# Shaping an antibody against a MerR family regulator

The target is a bacterial MerR family transcriptional regulator, possibly one domain of it. The site is a largely helical surface, flanked by loops and the C-terminal tail.

Target: MPQQYYSVDQVAELLDLHVRTVRGYVRDGRLKATRIGKQYRIAREDLEAFTGRPAPSSSPSAGPERRQAEASVIVRIDAIGPEATMRLTNTVMAAIAHGQDGGERLRVETVYDEERAVLKVIILGGLDSTAELLKIVNALIEQPE

Starting antibody Fv: VH: EVQLVESGGGLVQPGKSLKLSCEASGFKFSKVGMHWVRQAPGRGLESVAYISYNGGSTKYADAVKGRFTVSRDNAKNLLFLQMNILKSEDTAMYYCARLDDLKEYWGQGTMVTVSS VL: DIQMTQSPSSLPASLGDRVTINCQASQDVYFALNWYQQKPGKAPKLLIYYVRRLADGVPSRFSGSGSGRDSSFTISSLESEDIGSYYCQQGLGYPYTFGPGTKLEIK

In silico complex, binder last:
């Protein structure tokens, strides 16, 4: 059953992220949240905007006849050291700078857990741009450390 | 201040061995991969060897495979290149390098001359 | 290994000229492509990383462009201090590889 508001813990569970990571997004303004007492509440609309879904207020009068598709992808990369993580992160960010999905916002975040040697790449945006970025990620991880 | 200081170069006869060292300071050596890059006199740059941050992965140029070995001592911030069965075409300036995309650093180089 | 080529191998030019050096990789290197300048007797110096980003302290007359397998490096108005050799380098796969170099000379 869809909720209207989510806690930081619930968002972390939904996105398969550590709670501290989600709190970082809230703190940095990347994920909009309202503080109610001692806790943050994330509106469903803001969570959907963060995950790359269009705002639900699409204009019905002139609504585009075209089908829209959005992707929300978390890539988990195990057994990756800090050197390969830096390479991958920098290359991904350079690719975004050249990105060409002009109608939509492509959001990419990386989260590296050095103790576990696990990198998560969070990709939110259009289908074509996401697919292209996944090809780049795959090319980079095929180079063993 | 980042410093990479190579040593161990010199004149050596073909077929002999030489070991190069590079002492690193000013950055977290154990967190980054390192490279040996060489340049023959009047020629372009050529990658020789790569070693990952923990030494778990090494890669070599075809011209040196089986003859050269790259290694590192992260406790002492040292990078090494053991060069065996040296040939005249190995004559070059050898650079120790950190080739991070955002933090590229090169040593001054150490000259290796392989001549009878 | 990813093979890199450069053209031209030698480039005589006059002060104030716009000069362009081309680089081609044997496979798509995406955005993992850098440009280095080397002065005689000196270690190489990074000028451009990720195709088009200027390294710190590099004058804006230097620029890079391209995508995939093809990239180029441009000096918009050649100055006397720009004499030296220029190398492209792929940073996708180990060992990293360099182009054969372009020697830039003032005529």
């Amino acid at each position: 059953m869809p909720q209207q508001y989510y806690s930081v813990d619930q968002v972390a569970e939904l996105l398969d992220l550590h709670v501290r990571t989600v709190r970082g997004y809230v703190r940095d303004g990347r994920l909009k949240a309202t503080r109610i007492g001692k806790q943050y509440r994330i509106a469903r609309e803001d969570l959907e905007a963060f995950t790359g879904r269009p705002a639900p207020s699409s204009s019905p009068s002139a609504g585009p006849e075209r089908r829209q598709a959005e992707a929300s992808v978390i890539v988990r990369i195990d057994a990756i050291g800090p050197e390969a993580t830096m390479r991958l992160t920098n290359t991904v960010m350079a690719a975004i700078a050249h990105g060409q999905d002009g109608g939509e916002r492509l959001r990419v975040e990386t989260v590296y857990d050095e103790e576990r040697a696990v990198l998560k790449v969070i990709i939110l945006g259009g289908l074509d741009s996401t697919a292209e970025l996944l090809k780049i990620v795959n090319a980079l991880i095929e180079q063993p450390e | 201040e980042v410093q990479l200081v190579e040593s161990g170069g010199g004149l050596v006869q073909p077929g002999k061995s030489l070991k190069l060292s590079c002492e690193a300071s000013g950055f977290k050596f154990s967190k980054v991969g390192m490279h040996w890059v060489r340049q023959a006199p009047g020629r372009g740059l050529e990658s020789v060897a790569y070693i990952s941050y923990n030494g778990g992965s090494t890669k070599y140029a075809d011209a040196v495979k089986g003859r050269f070995t790259v290694s590192r001592d992260n406790a002492k911030n040292l990078l090494f290149l053991q060069m065996n069965i040296l040939k005249s075409e190995d004559t070059a300036m050898y650079y120790c390098a950190r080739l991070d995309d955002l933090k590229e650093y090169w040593g001054q180089g150490t000259m290796v001359t392989v001549s009878s | 290994d990813i093979q890199m080529t450069q053209s031209p191998s030698s480039l005589p030019a006059s002060l104030g000229d716009r000069v362009t050096i081309n680089c081609q990789a044997s496979q798509d290197v995406y955005f993992a492509l850098n440009w280095y300048q080397q002065k005689p007797g000196k270690a190489p110096k990074l000028l451009i990383y990720y195709v088009r980003r200027l390294a710190d302290g590099v004058p804006s007359r230097f620029s890079g462009s391209g995508s995939g397998r093809d990239s180029s490096f441009t000096i918009s108005s050649l100055e006397s201090e720009d004499i030296g050799s220029y190398y492209c380098q792929q940073g996708l796969g180990y060992p990293y590889t360099f182009g054969p170099g372009t020697k830039l000379e003032i005529k």

All structures and binding effects here are computed estimates that experiments would have to confirm. H: and L: mark the binder's heavy and light chains, unprefixed residues are the target's, and numbering is sequential along each chain. Each round edits the running best, initially the starting design.

## The Glu83 region and the helical face

Problem: If H:Y53F and H:S57R were the only differences from the running best, would binding remain the same?

Solution: No, it is predicted to decrease. H:Tyr53 lies against Gly81, Pro82 and Glu83, and H:Ser57 against Glu145. The edits remove a hydroxyl and add a long cation, but the variant cannot be placed reliably, so neither can be singled out.

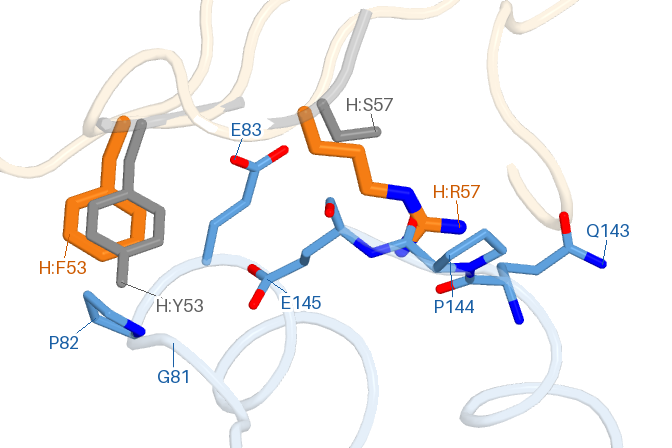
H:Y53F and H:S57R overlaid on the earlier pose near Pro82, Glu83 and Glu145, with old side chains gray, new ones orange and target residues blue. Here and below, any dashes link polar atoms that lie close in one sampled model; the text follows the consensus of the predictions, so the two can differ.

Problem: Would the H:G55R, L:A32D, L:P95L variant be a stronger or weaker candidate for binding?

Solution: Weaker, the prediction suggests. None of the original residues holds a steady contact, and the variant's position is uncertain, so contacts do not explain the loss.

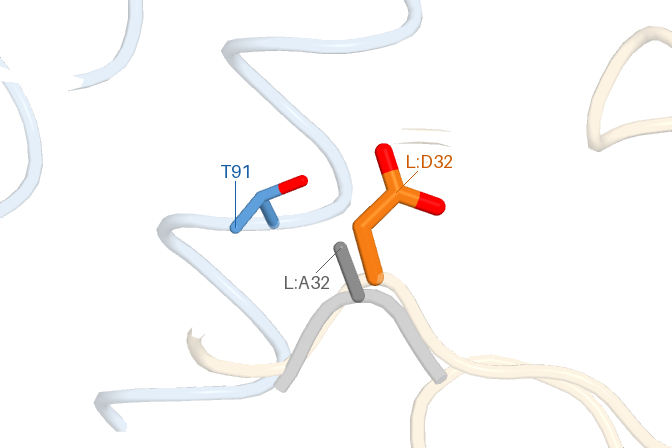
L:A32D beside the target's Thr91.

Problem: Is L:Y30I affinity-enhancing, affinity-reducing or affinity-neutral?

Solution: Affinity-reducing, as modelled. L:Tyr30 covers Ile136 and Ala139, and with isoleucine no dependable binding mode emerges. In these surroundings, the smaller side chain may cover that nonpolar patch less well.

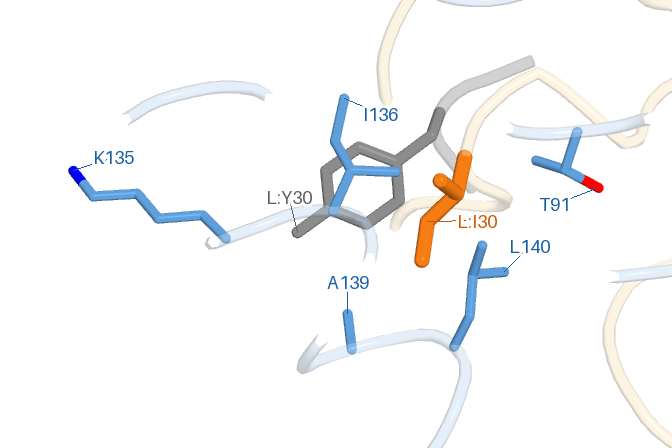
L:Y30I near Ile136, Ala139 and Leu140.

Problem: Rate H:Y53N, H:L102N and L:G91N together: helps, hurts or neutral?

Solution: The combination hurts predicted binding. Polar amides replace the ring beside Pro82, the leucine against Asn90 and a glycine that grazes Arg87. Lost packing is plausible, though the new arrangement is too uncertain to tell.

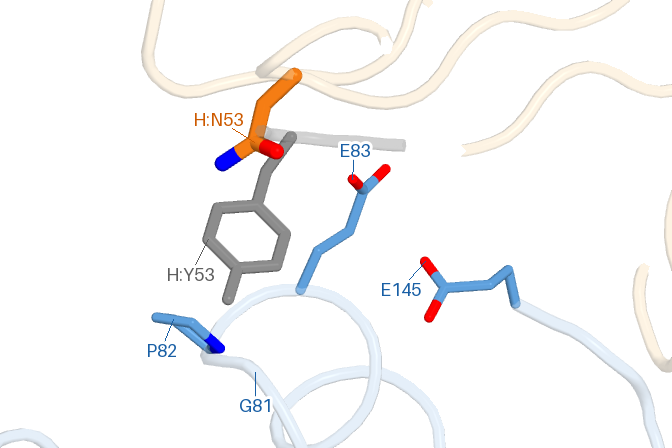
H:Y53N near Gly81, Pro82 and Glu83.

Problem: Does the H:L102A, L:Y50R, L:Y94I variant bind less or more avidly than the running best?

Solution: Less avidly, by prediction. Originally, H:Leu102 meets Asn90, L:Tyr50 spans Asn90, Thr91 and Ala94, and L:Tyr94 rests on Arg87 while hydrogen-bonding to Glu83. The variant has no trustworthy placement, perhaps because it gives up so much packing surface. The starting design remains the running best.

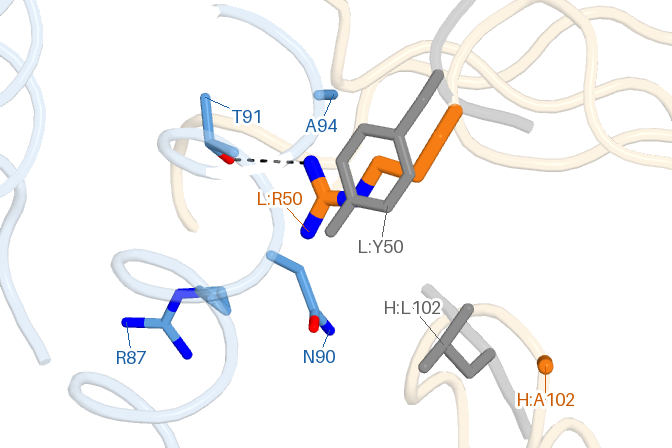
L:Y50R and H:L102A near Asn90, Thr91 and Ala94.

## CDR-L1 and neighbouring loops

Problem: If L:Y30I, L:F31Y and L:R53Q were the only differences, would binding remain the same?

Solution: No, it is predicted to increase, and all three edits are carried forward. L:Ile30 meets Leu140 in place of Ile136 and Ala139. L:Tyr31 keeps Ala95 and His98 but leaves Ala94 and Ile136, while L:Gln53 brushes Ala97 where arginine had no steady partner. Elsewhere, L:Leu92 trades Leu140 for Gln143, and L:Arg52 loses its hydrogen bond to His98. Since L:Y30I alone fares worse, one or both companions apparently make the difference.

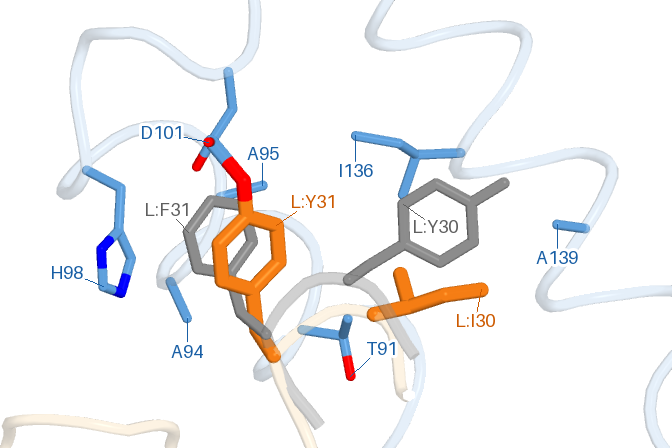
L:F31Y and L:Y30I near Ala95, His98 and Ile136.

Problem: Would the H:D101N, L:A32N variant be a stronger or weaker candidate?

Solution: Stronger, it seems from the computation, and it becomes the running best. L:Asn32 hydrogen-bonds to Thr91, which alanine's methyl group cannot do. H:Asn101 sheds a negative charge and a faint contact with Met86, against which H:Asp100 now settles. Either edit could contribute.

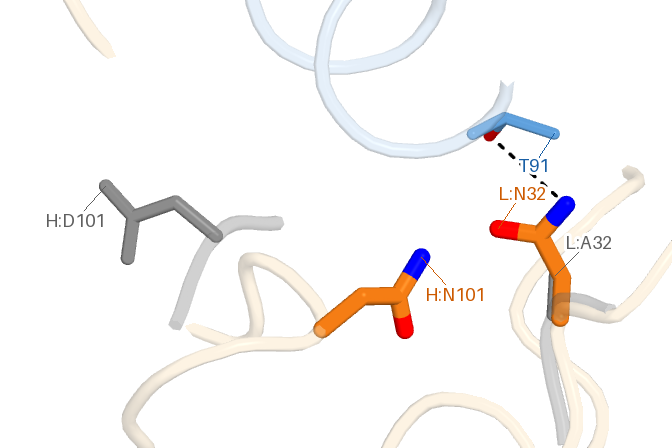
H:D101N and L:A32N with Thr91, the old binder overlaid on the new pose.

Problem: How would you categorise the effect of L:G93A on affinity?

Solution: Roughly affinity-neutral in the prediction, so it is not kept. Alanine skims Arg87, as glycine does, and also Gln143, while H:Asp100 leaves Met86. The added methyl appears to find little to grip.

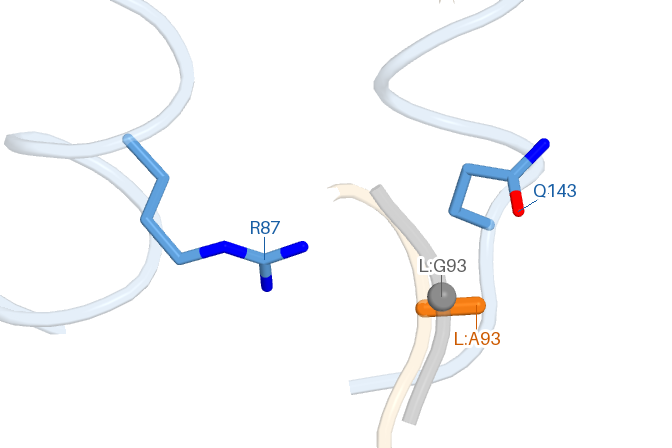
L:G93A near Arg87 and Gln143.

Problem: Rate L:Q27H: helps, hurts or neutral?

Solution: About neutral, as computed, so glutamine stays. Histidine loses a marginal contact with Gln143, and H:Asp100 again leaves Met86, suggesting that neither contact matters much.

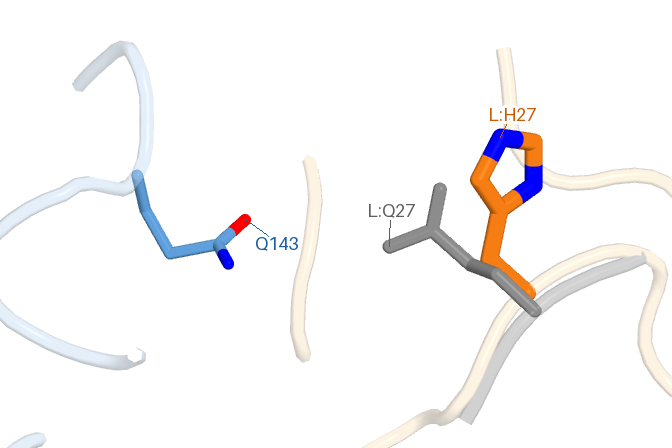
L:Q27H near Gln143.

Problem: Can you tell whether the H:V32S, L:N32G variant binds less or more avidly?

Solution: Far less avidly, by prediction. The edits remove the amide that bonds to Thr91 and a valine that only grazes Glu83, and no reliable complex results. The missing bond may matter, as may looser loops, but the two effects cannot be separated.

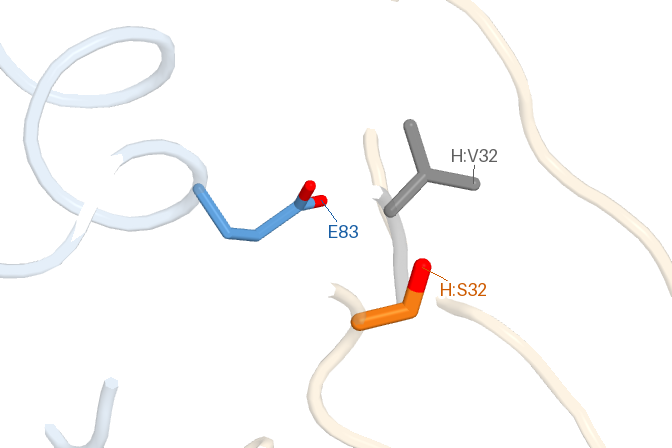
H:V32S near Glu83.

## CDR-L3 and the rim of the site

Problem: If L:P95L were the only difference from the running best, would binding remain the same?

Solution: No, it is expected to increase, and the edit is kept. Neither proline nor leucine steadily touches the target. Yet L:Tyr96 gains packing with Arg87, L:Tyr94 with Pro144 and H:Ser57 with Glu145, while L:Tyr94 loses hydrogen bonds to Glu83 and Arg87. Removing proline's constraint probably lets the loop resettle. The same edit belongs to a losing trio in round two, so a group's result need not describe each member.

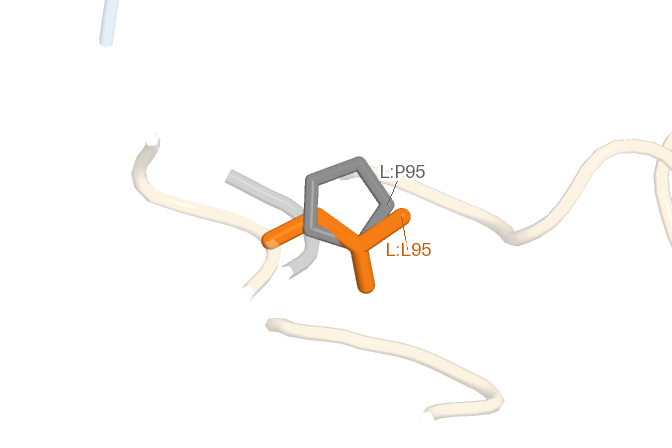
L:P95L, with no target residue close enough to draw.

Problem: Would the H:G56K, L:R52S, L:G93S variant be a stronger or weaker candidate?

Solution: Weaker, as modelled. L:Arg52 bonds to the Ala97 backbone, lies on His98 and forms a salt bridge with Asp101, whereas serine offers only a hydrogen bond to His98. H:Lys56, like glycine, finds no steady partner. L:Ser93 merely brushes Gln143, and the backbone bonds from L:Gly91 and L:Gly93 to Arg87 disappear. L:Tyr94 regains Glu83, but its packing with Pro144 goes, as does that of H:Ser57 with Glu145. Several of these losses could be responsible.

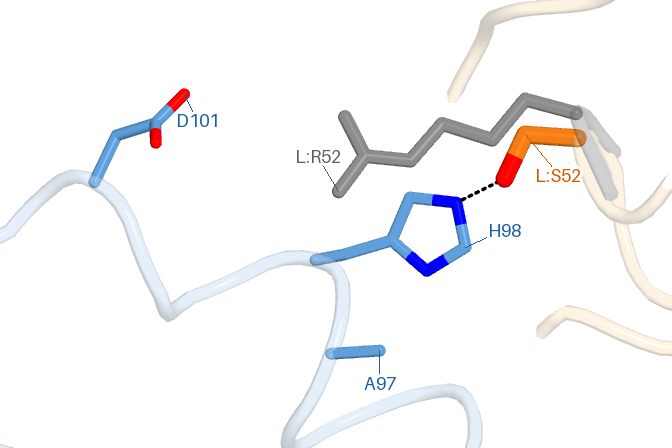
L:R52S near Ala97, His98 and Asp101.

Problem: Is H:K31R with L:Y50W affinity-enhancing, affinity-reducing or affinity-neutral?

Solution: Affinity-reducing, by computation. H:Arg31 loses lysine's salt bridge with Glu114. L:Trp50 keeps Ala94 but exchanges Asn90 and Thr91 for Met93. L:Ile30 also leaves Leu140, and hydrogen bonds from L:Arg52 to Ala97 and L:Gly91 to Arg87 break. Both edits preserve chemical class, but their bulk may disturb the fit.

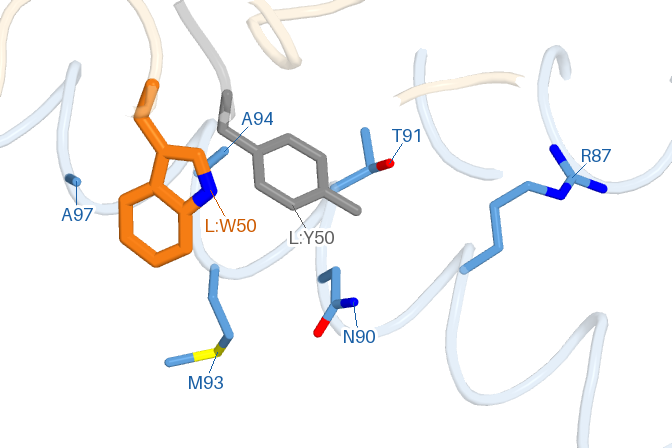
L:Y50W near Asn90, Thr91, Met93 and Ala94.

Problem: Rate L:G93S alone: helps, hurts or neutral?

Solution: It hurts predicted binding. As in round twelve, the glycine backbone bonds to Arg87 vanish and packing with Pro144 and Glu145 diminishes, although L:Tyr94 recovers Glu83. Serine alone thus suffices for those changes. Alanine is tolerated before L:P95L, when this position scarcely reaches Arg87, so glycine may matter chiefly in the resettled loop.

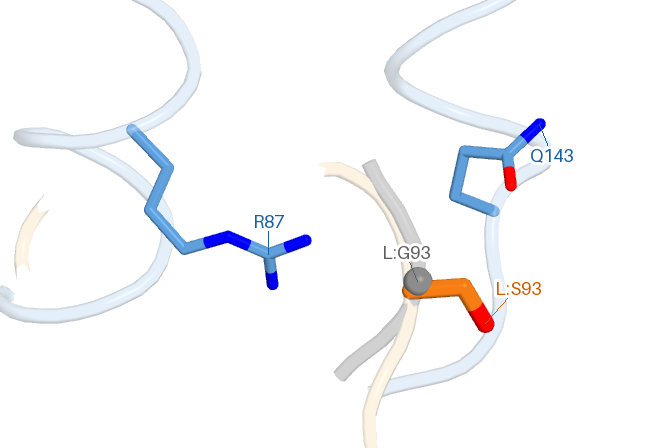
L:G93S near Arg87 and Gln143.

Problem: Does the H:S57R, H:K59F variant bind less or more avidly than the running best?

Solution: Less avidly, the prediction says. H:Ser57 and H:Lys59 both hydrogen-bond to the Glu145 backbone. Their replacements lie against Glu145, and arginine adds a salt bridge, but the backbone bonds go. H:Lys31 also loses Glu114, L:Ile30 loses Ile136 and L:Tyr94 loses Pro144. The new charge pair apparently cannot repay those losses.

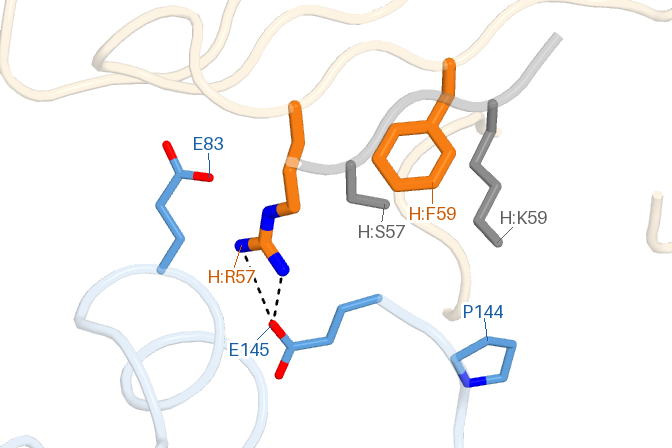
H:S57R and H:K59F near Glu83, Pro144 and Glu145.

## The whole interface

The overall best comes from round eleven and carries H:D101N, L:Y30I, L:F31Y, L:A32N, L:R53Q and L:P95L. It is predicted to be far better than the start, with moderate confidence in its interface.

Final design: VH: EVQLVESGGGLVQPGKSLKLSCEASGFKFSKVGMHWVRQAPGRGLESVAYISYNGGSTKYADAVKGRFTVSRDNAKNLLFLQMNILKSEDTAMYYCARLDNLKEYWGQGTMVTVSS VL: DIQMTQSPSSLPASLGDRVTINCQASQDVIYNLNWYQQKPGKAPKLLIYYVRQLADGVPSRFSGSGSGRDSSFTISSLESEDIGSYYCQQGLGYLYTFGPGTKLEIK

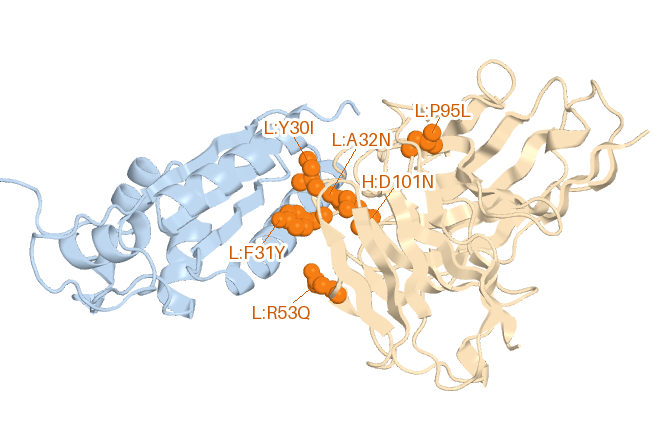
The final complex, with the target pale blue, the binder pale orange and side chains that differ from the start as orange spheres.

Along the helices, the predictions favor a mix of packing and polar contacts: nonpolar L:Ile30 on Ile136 and Leu140, aromatic L:Tyr31 on Ala95 and His98, L:Tyr50 and H:Leu102 around Asn90, and the L:Asn32 amide at Thr91. Most of this evidence comes from grouped edits, and L:Ile30 succeeds only alongside L:Tyr31 and L:Gln53.

Around Arg87, they favor backbone hydrogen bonds from a loop containing L:Gly91 and L:Gly93, supported by the rings of L:Tyr94 and L:Tyr96, with L:Leu95 in place of proline. H:Tyr50 and H:Tyr53 hold the Glu83 region. At the rim, the preferred design pairs H:Lys31 with Glu114 and L:Arg52 with Asp101, and offers the donors H:Ser57 and H:Lys59 to the Glu145 backbone.

The predictions argue against L:Ser93, and against combinations that strip or enlarge the central packing residues or trade backbone hydrogen bonds for bulk and a new salt bridge.